# A nanobody against a Roseobacteraceae YecA family protein

The starting design is a 112-residue nanobody that lays its CDR2 along a strand of the target, a YecA family protein from Roseobacteraceae, and leans against the neighboring helices.

Target: MDQSDQELDRLNALLHALPAENMPMALSELDGYIVGVLACPEMIPPSEWLPQVWGETGEAEFPDQQSAEETVGAVMAHYNSVVEAITGSLWVEPIY

Starting design: EVQLVESGGGLVQAGGSLRLSCVASGITIDDDSLAWYRQPPGNERDWVATIWGKLIMYADSVKGRFTVSRDNAKNTLYLQMNSLEPEDTATYYCWDRDYDIWGQGTLVTVSS

In silico complex, binder last:
């Protein structure tokens, strides 16, 4: 299993650990959400789009700071990887 | 000069409520990542809550009892503390992550 698969498995586990009553996003929903954020003509900063990942209230609870930062960091790393995939796929693929 | 100043601490009975304020000067906190921490007597500083735009995260220990909020017009971060317990006794600090600046702290004492 390469590193990107391990990162996705970890992100999926972190999302599933969020309180289900808040209806947080599953990994597949997060993917579509990130694509939608990136398609917006105006830049939407992480401070505005991140809350919906936690659920309808935009609030989340964590046992400690490390857990909170790990979860935010995993979502942000995934966001960055989606950005790279979209831009890299469009511009690095040979046309000839 | 850039400062964060906490206020609103004091002595309160268990089950009571208290509202802490953190007023920023010299900077605008509008989009900053802001946090509350607390340091119980003789212990390390513990994270309580973070607010970053609309993103809000809490420590499990304060779940459902504490609410963090921000008033950008007043350049102020708030912590509403309800159902206080003696274990909530601590010096409470605000922190602006973007500038890496701490306030001086405000003492909260919860008596049984």
């Amino acid at each position: 299993m390469d590193q990107s698969d391990q990162e996705l498995d970890r992100l999926n586990a972190l999302l599933h650990a969020l309180p289900a009553e808040n209806m947080p996003m599953a990994l597949s929903e997060l993917d579509g959400y990130i694509v939608g954020v990136l398609a917006c003509p105006e830049m939407i900063p992480p401070s505005e789009w991140l809350p919906q990942v936690w659920g309808e209230t935009g609030e989340a609870e964590f046992p400690d700071q490390q857990s909170a930062e790990e979860t935010v960091g995993a979502v942000m790393a995934h966001y960055n990887s989606v950005v790279e995939a979209i831009t890299g796929s469009l511009w690095v693929e040979p046309i000839y | 000069e850039v400062q964060l100043v906490e206020s609103g601490g004091g002595l309160v009975q268990a089950g009571g409520s208290l509202r802490l304020s953190c007023v920023a000067s010299g900077i605008t906190i509008d989009d900053d990542s802001l946090a509350w921490y607390r340091q119980p007597p003789g212990n390390e500083r513990d994270w309580v809550a973070t607010i970053w735009g609309k993103l809000i995260m809490y420590a499990d220990s304060v779940k459902g009892r504490f609410t963090v909020s921000r008033d950008n017009a007043k350049n102020t971060l708030y912590l509403q503390m309800n159902s206080l317990e003696p274990e909530d006794t601590a010096t409470y600090y605000c922190w602006d992550r973007d500038y890496d600046i701490w306030g001086q702290g405000t003492l909260v004492t919860v008596s049984s």

Numbering is sequential along each chain. Binder I56, Y58 and D60 form backbone hydrogen bonds with target A60 and F62. Binder W47, W52, L55 and M57 cover largely nonpolar surface nearby.

All structures here are modelled, and the effects on binding are computed from them, not measured. Each round mutates the best design so far, called the reference.

## The target strand and adjoining helices

Problem: What does Y58K, in CDR2, do?

Solution: It is predicted to bind better and becomes the reference. Lysine keeps tyrosine's backbone bonds to target A60 and F62 and adds a salt bridge to target E59, while binder K63 gains one to target E61. Positive charge probably suits this acidic strand.

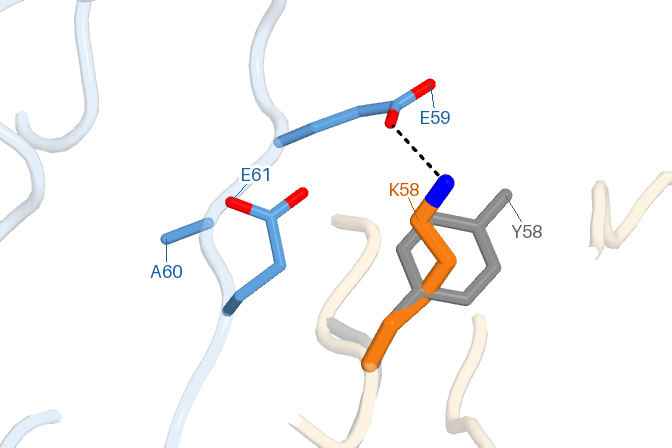
Y58K beside target E59, A60 and E61, with the old side chain gray, the new one orange and target residues blue. Dashes in these pictures mark polar contacts in a single prediction; the text goes by what most predictions agree on, which may be fewer bonds.

Problem: How does the CDR2 pair L55W+M57F fare?

Solution: It scores far below the reference. Binder L55 rested on target L50, P51 and W54, and M57 on target W54, F62, A68 and V72. The variant cannot be placed reliably, so crowding by the rings is only a guess.

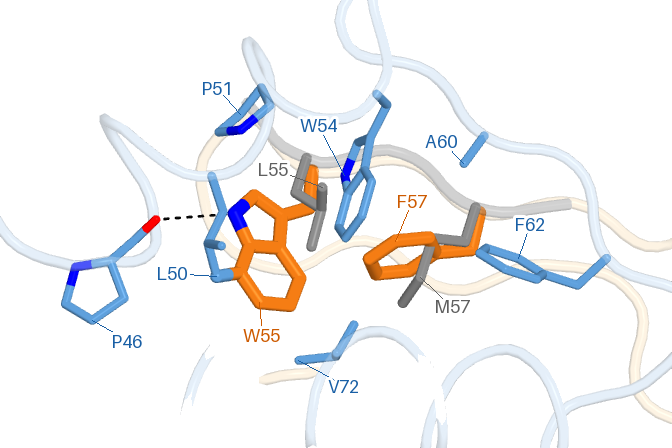
L55W+M57F among target L50, P51, W54, F62 and V72.

Problem: What follows from K58L?

Solution: The calculation disfavors it. Leucine preserves the backbone bonds but gives up the salt bridge to target E59, supporting the idea that charge matters here.

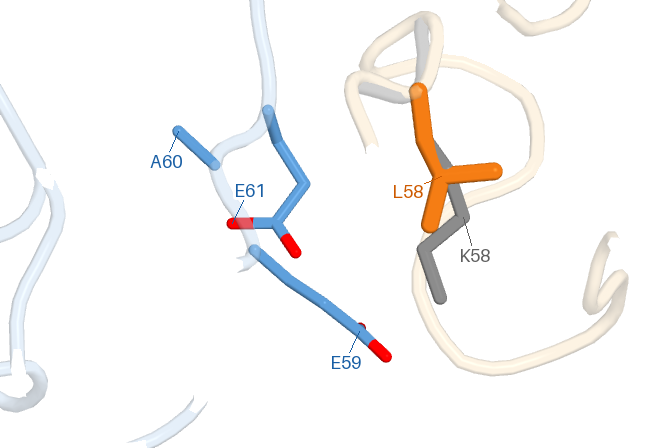
K58L beside target E59, A60 and E61.

Problem: How does G53N+L55Y, both in CDR2, compare?

Solution: It is predicted to bind far worse. Binder G53 only grazed target S47, while L55 sat against target L50, P51 and W54. No dependable arrangement emerges for the variant, and the two effects cannot be separated.

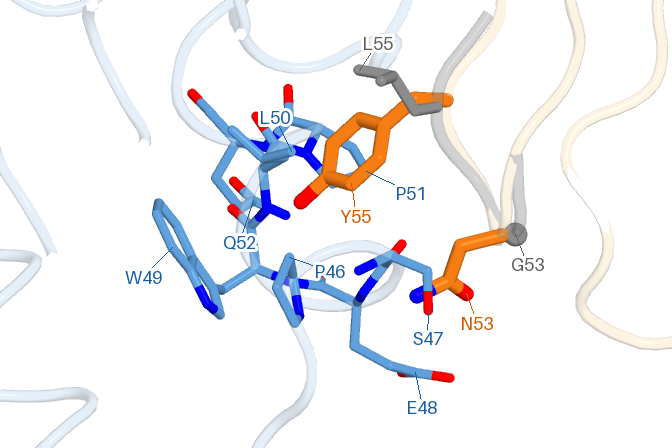
G53N+L55Y laid onto the earlier design's pose, near target S47, L50 and P51.

## CDR2 and the surrounding loops

Problem: What happens with D31V+I56F, spanning CDR1 and CDR2?

Solution: The pair is computed to be unfavorable. Valine loses the hydrogen bond from binder D31 to target S47, and binder K63 loses its bridge to target E61. F56 repeats isoleucine's contacts with target G58, E59 and A60, so the ring appears to add little.

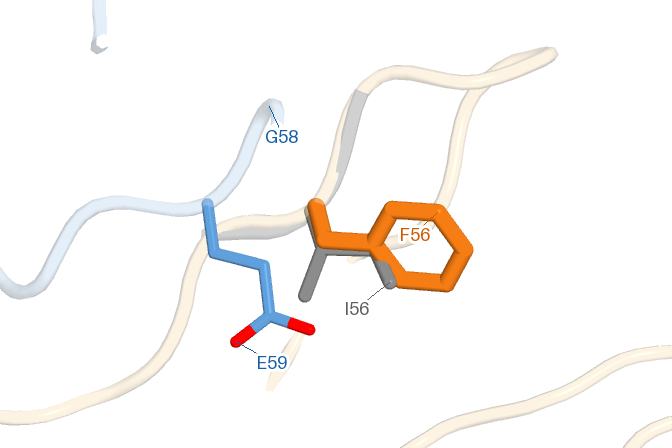
I56F beside target G58 and E59.

Problem: Does W95F, in CDR3, change the prediction?

Solution: It scores about level with the reference, which stays. Tryptophan merely brushed target Q65, and phenylalanine finds no lasting partner. Binder D31's bond to target S47 also disappears, suggesting that it is dispensable.

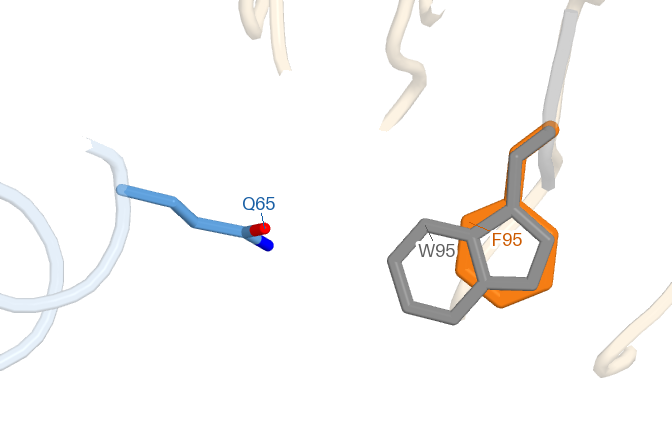
W95F near target Q65.

Problem: What does M57F do alone?

Solution: It is predicted to destabilize the complex greatly. The ring touches target W54, F62, A68 and V72, as methionine did, and also A60. Elsewhere, binder Y37 stops packing against target Q65 and binder K63 loses its salt bridge. A rigid ring may fit this hollow less well than a flexible chain.

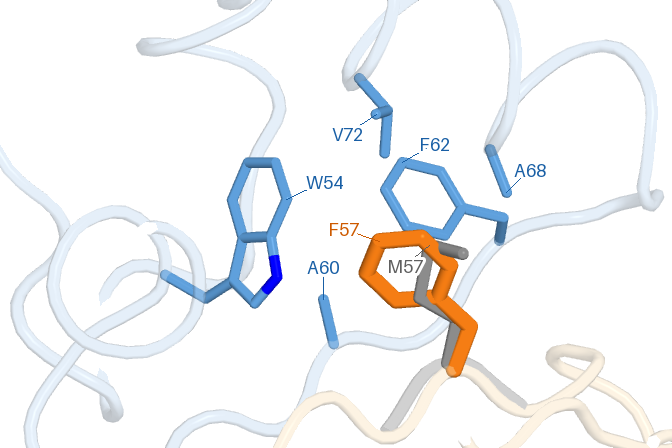
M57F among target W54, A60, F62, A68 and V72.

Problem: How does K54N, in CDR2, fare?

Solution: Predicted binding is essentially unchanged, and K54 stays. Both residues bond to target S47 through the backbone and lie against target P51, neither of which requires a charge.

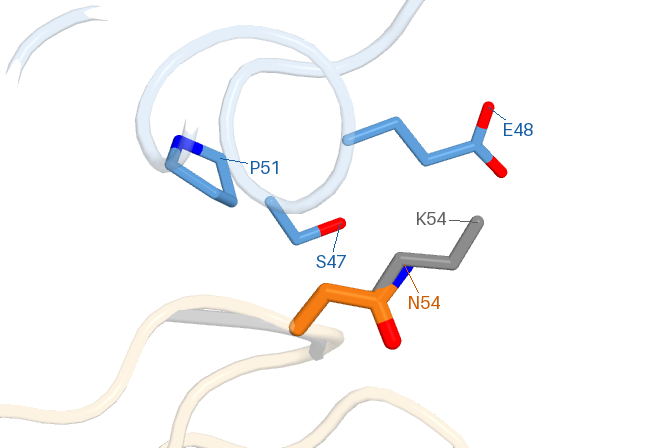
K54N near target S47, E48 and P51.

Problem: What comes of G53R+W95Y?

Solution: It scores below the reference. Where glycine hardly reached the target, arginine meets target S47 and forms a salt bridge with E48. Binder Y95 loses tryptophan's faint touch on target Q65. These contacts do not explain the decline.

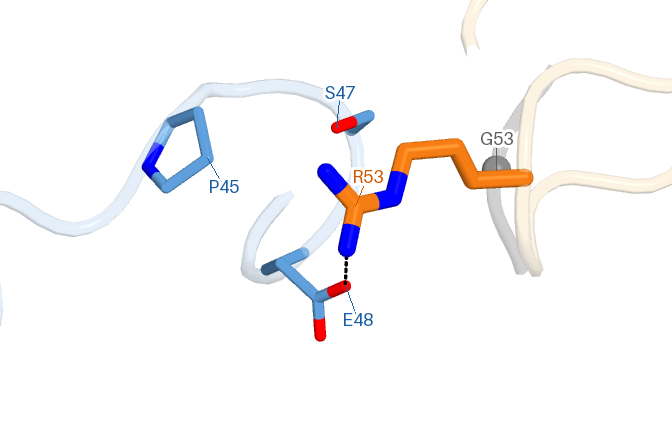
G53R near target P45, S47 and E48.

## The helix around target S47 and P51

Problem: What is the effect of K54L+L55I?

Solution: The calculation strongly disfavors it. Both positions keep their partners among target S47, L50, P51 and W54, although binder D31 and Y37 lose contacts. Isoleucine's branch near the backbone might fit poorly, but neither mutation is tested alone.

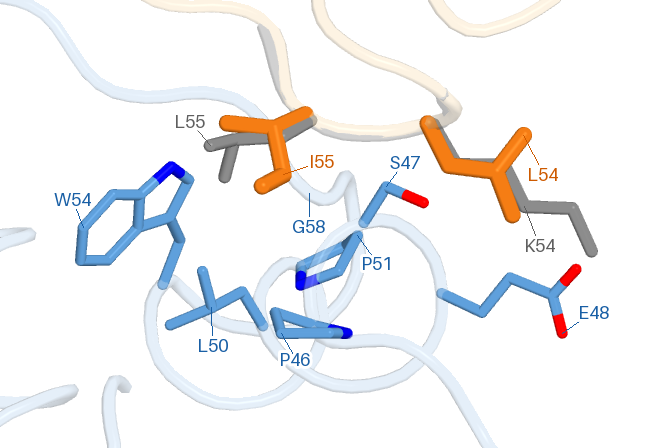
K54L+L55I against target S47, L50, P51 and W54.

Problem: How does L55P+M57E compare?

Solution: It is computed to be highly unfavorable. Leucine and methionine covered nonpolar target surface, and their replacements yield no trustworthy placement. Proline may distort the backbone, and burying glutamate's charge is probably costly.

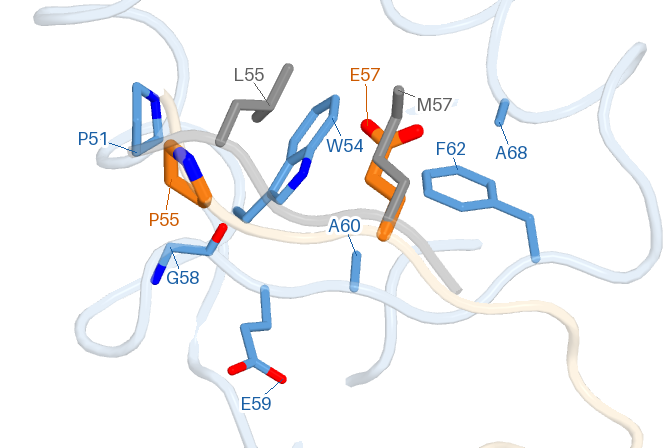
L55P+M57E laid onto the earlier design's pose, near target P51, W54, F62 and A68.

Problem: What does L55F do by itself?

Solution: It is predicted to bind much worse. Leucine's seat on target L50, P51 and W54 gives way to an uncertain binding mode. Every variant with an aromatic residue here scores far below the reference, suggesting too little room for a ring.

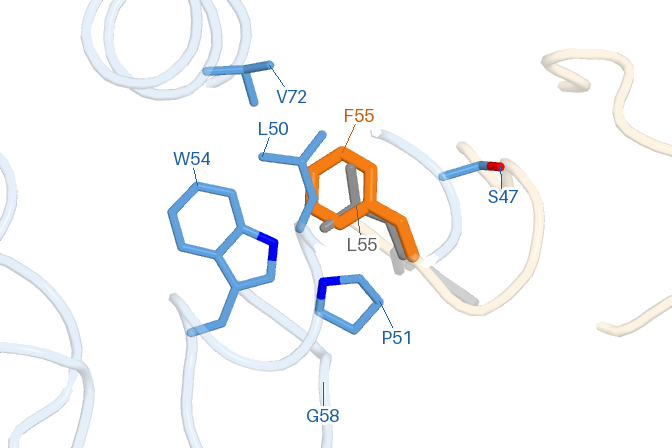
L55F near target L50, P51 and W54.

Problem: What follows from D31E, in CDR1?

Solution: The calculation shows no real preference, so D31 stays. The longer glutamate only skims target S47 where aspartate made a hydrogen bond, again implying that this bond contributes little.

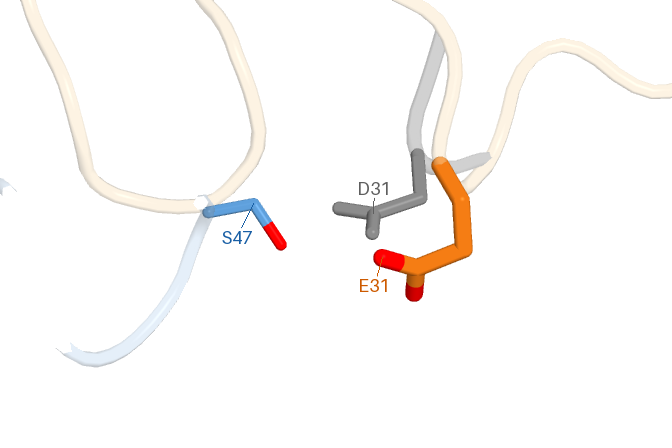
D31E near target S47.

## The strand pairing and its flanks

Problem: How does I56K+M57I fare?

Solution: It is predicted to destabilize the complex. Binder K56 still lies against target E59 but loses the backbone bond to G58. Of methionine's partners, I57 keeps only target F62, and binder W47 loses target F62 and A68. Thinner packing is a plausible cause, though either mutation could contribute.

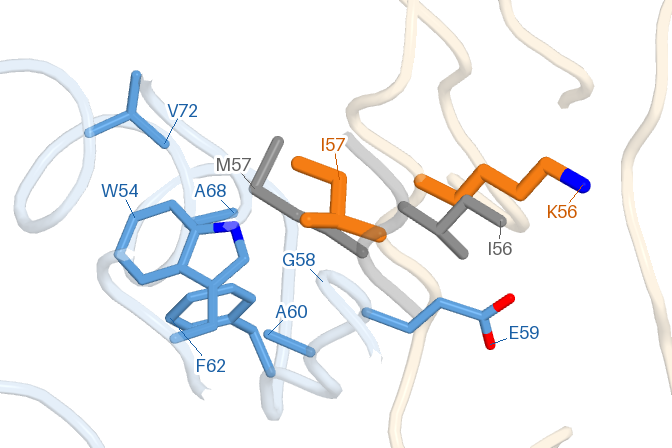
I56K+M57I near target W54, G58, E59, F62, A68 and V72.

Problem: What happens with L55M+A59I, both in CDR2?

Solution: The pair is favored by the calculation and becomes the reference. Methionine keeps leucine's contacts with target L50, P51 and W54. Alanine scarcely reached target E61 and F62, whereas isoleucine settles against target P63 and D64. The added packing may help, but neither mutation can take sole credit.

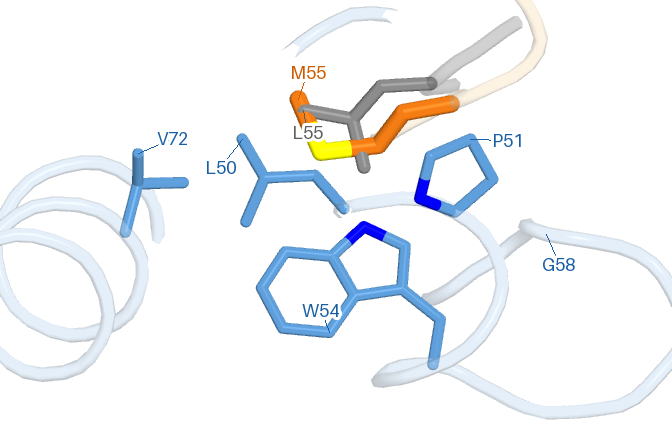
L55M against target L50, P51 and W54.

Problem: What is the effect of I56L+K58V?

Solution: It scores below the reference. Binder L56 reproduces isoleucine's contacts. V58 keeps the backbone pairing but forfeits the salt bridges that lysine makes to target E59 and E61 in this reference, and binder D60 loses some contact with target F62 and P63. Lost charge would fit the other results at position 58.

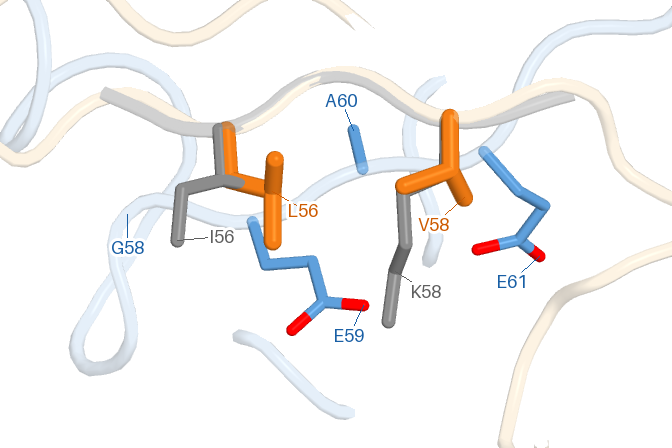
I56L+K58V along target G58, E59, A60 and E61.

Problem: How does K54W+I56V compare?

Solution: It is predicted to stabilize the complex and is carried forward. Lysine lay against target P51, whereas tryptophan spreads over target E48, P51, Q52, T57 and G58 and hydrogen bonds to the E48 backbone. Valine retains isoleucine's strand contacts. The broad ring may explain the gain, although it is not tested alone.

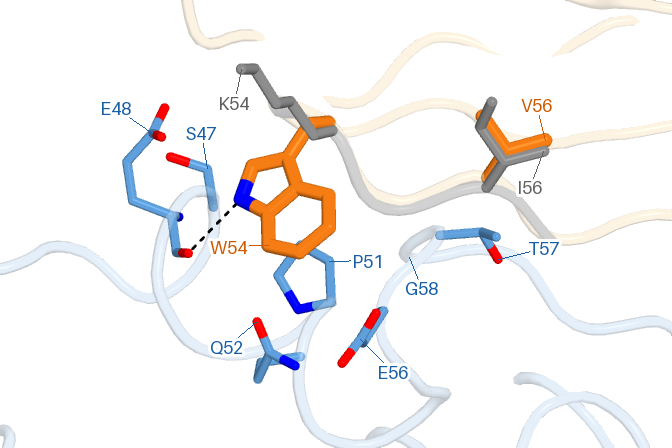
K54W+I56V near target E48, P51, Q52, T57 and G58.

## The whole interface

The best design carries K54W+L55M+I56V+Y58K+A59I. It is predicted to bind far better than the start, with a confidently modelled interface.

Final design: EVQLVESGGGLVQAGGSLRLSCVASGITIDDDSLAWYRQPPGNERDWVATIWGWMVMKIDSVKGRFTVSRDNAKNTLYLQMNSLEPEDTATYYCWDRDYDIWGQGTLVTVSS

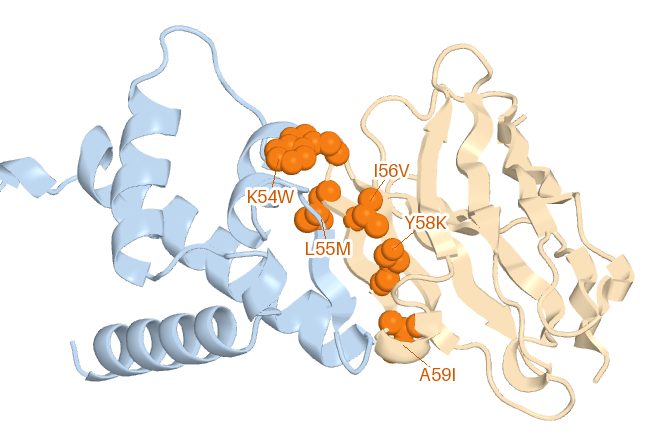
The final complex, with the target pale blue, the binder pale orange and side chains that differ from the start as orange spheres.

The predictions favor a binder whose positions 56, 58 and 60 pair with the backbone of target G58, A60 and F62. Lysines at binder 58 and 63 complement target E59 and E61, while isoleucine or valine serves at 56.

On the nonpolar surface, they favor leucine or methionine at binder 55 and methionine at 57. Tryptophan at binder 54 and isoleucine at 59 widen the contact, though each arrives with a second mutation. Binder Y37, W47 and W52 also meet the target but are never varied, and conservative changes at 31 and 95 matter little.

The calculations argue against aromatic rings at 55 or 57 and against removing the charge at 58. With less certainty, because they appear only in pairs, proline or isoleucine at 55, glutamate or isoleucine at 57, and replacements for binder G53 are also best avoided.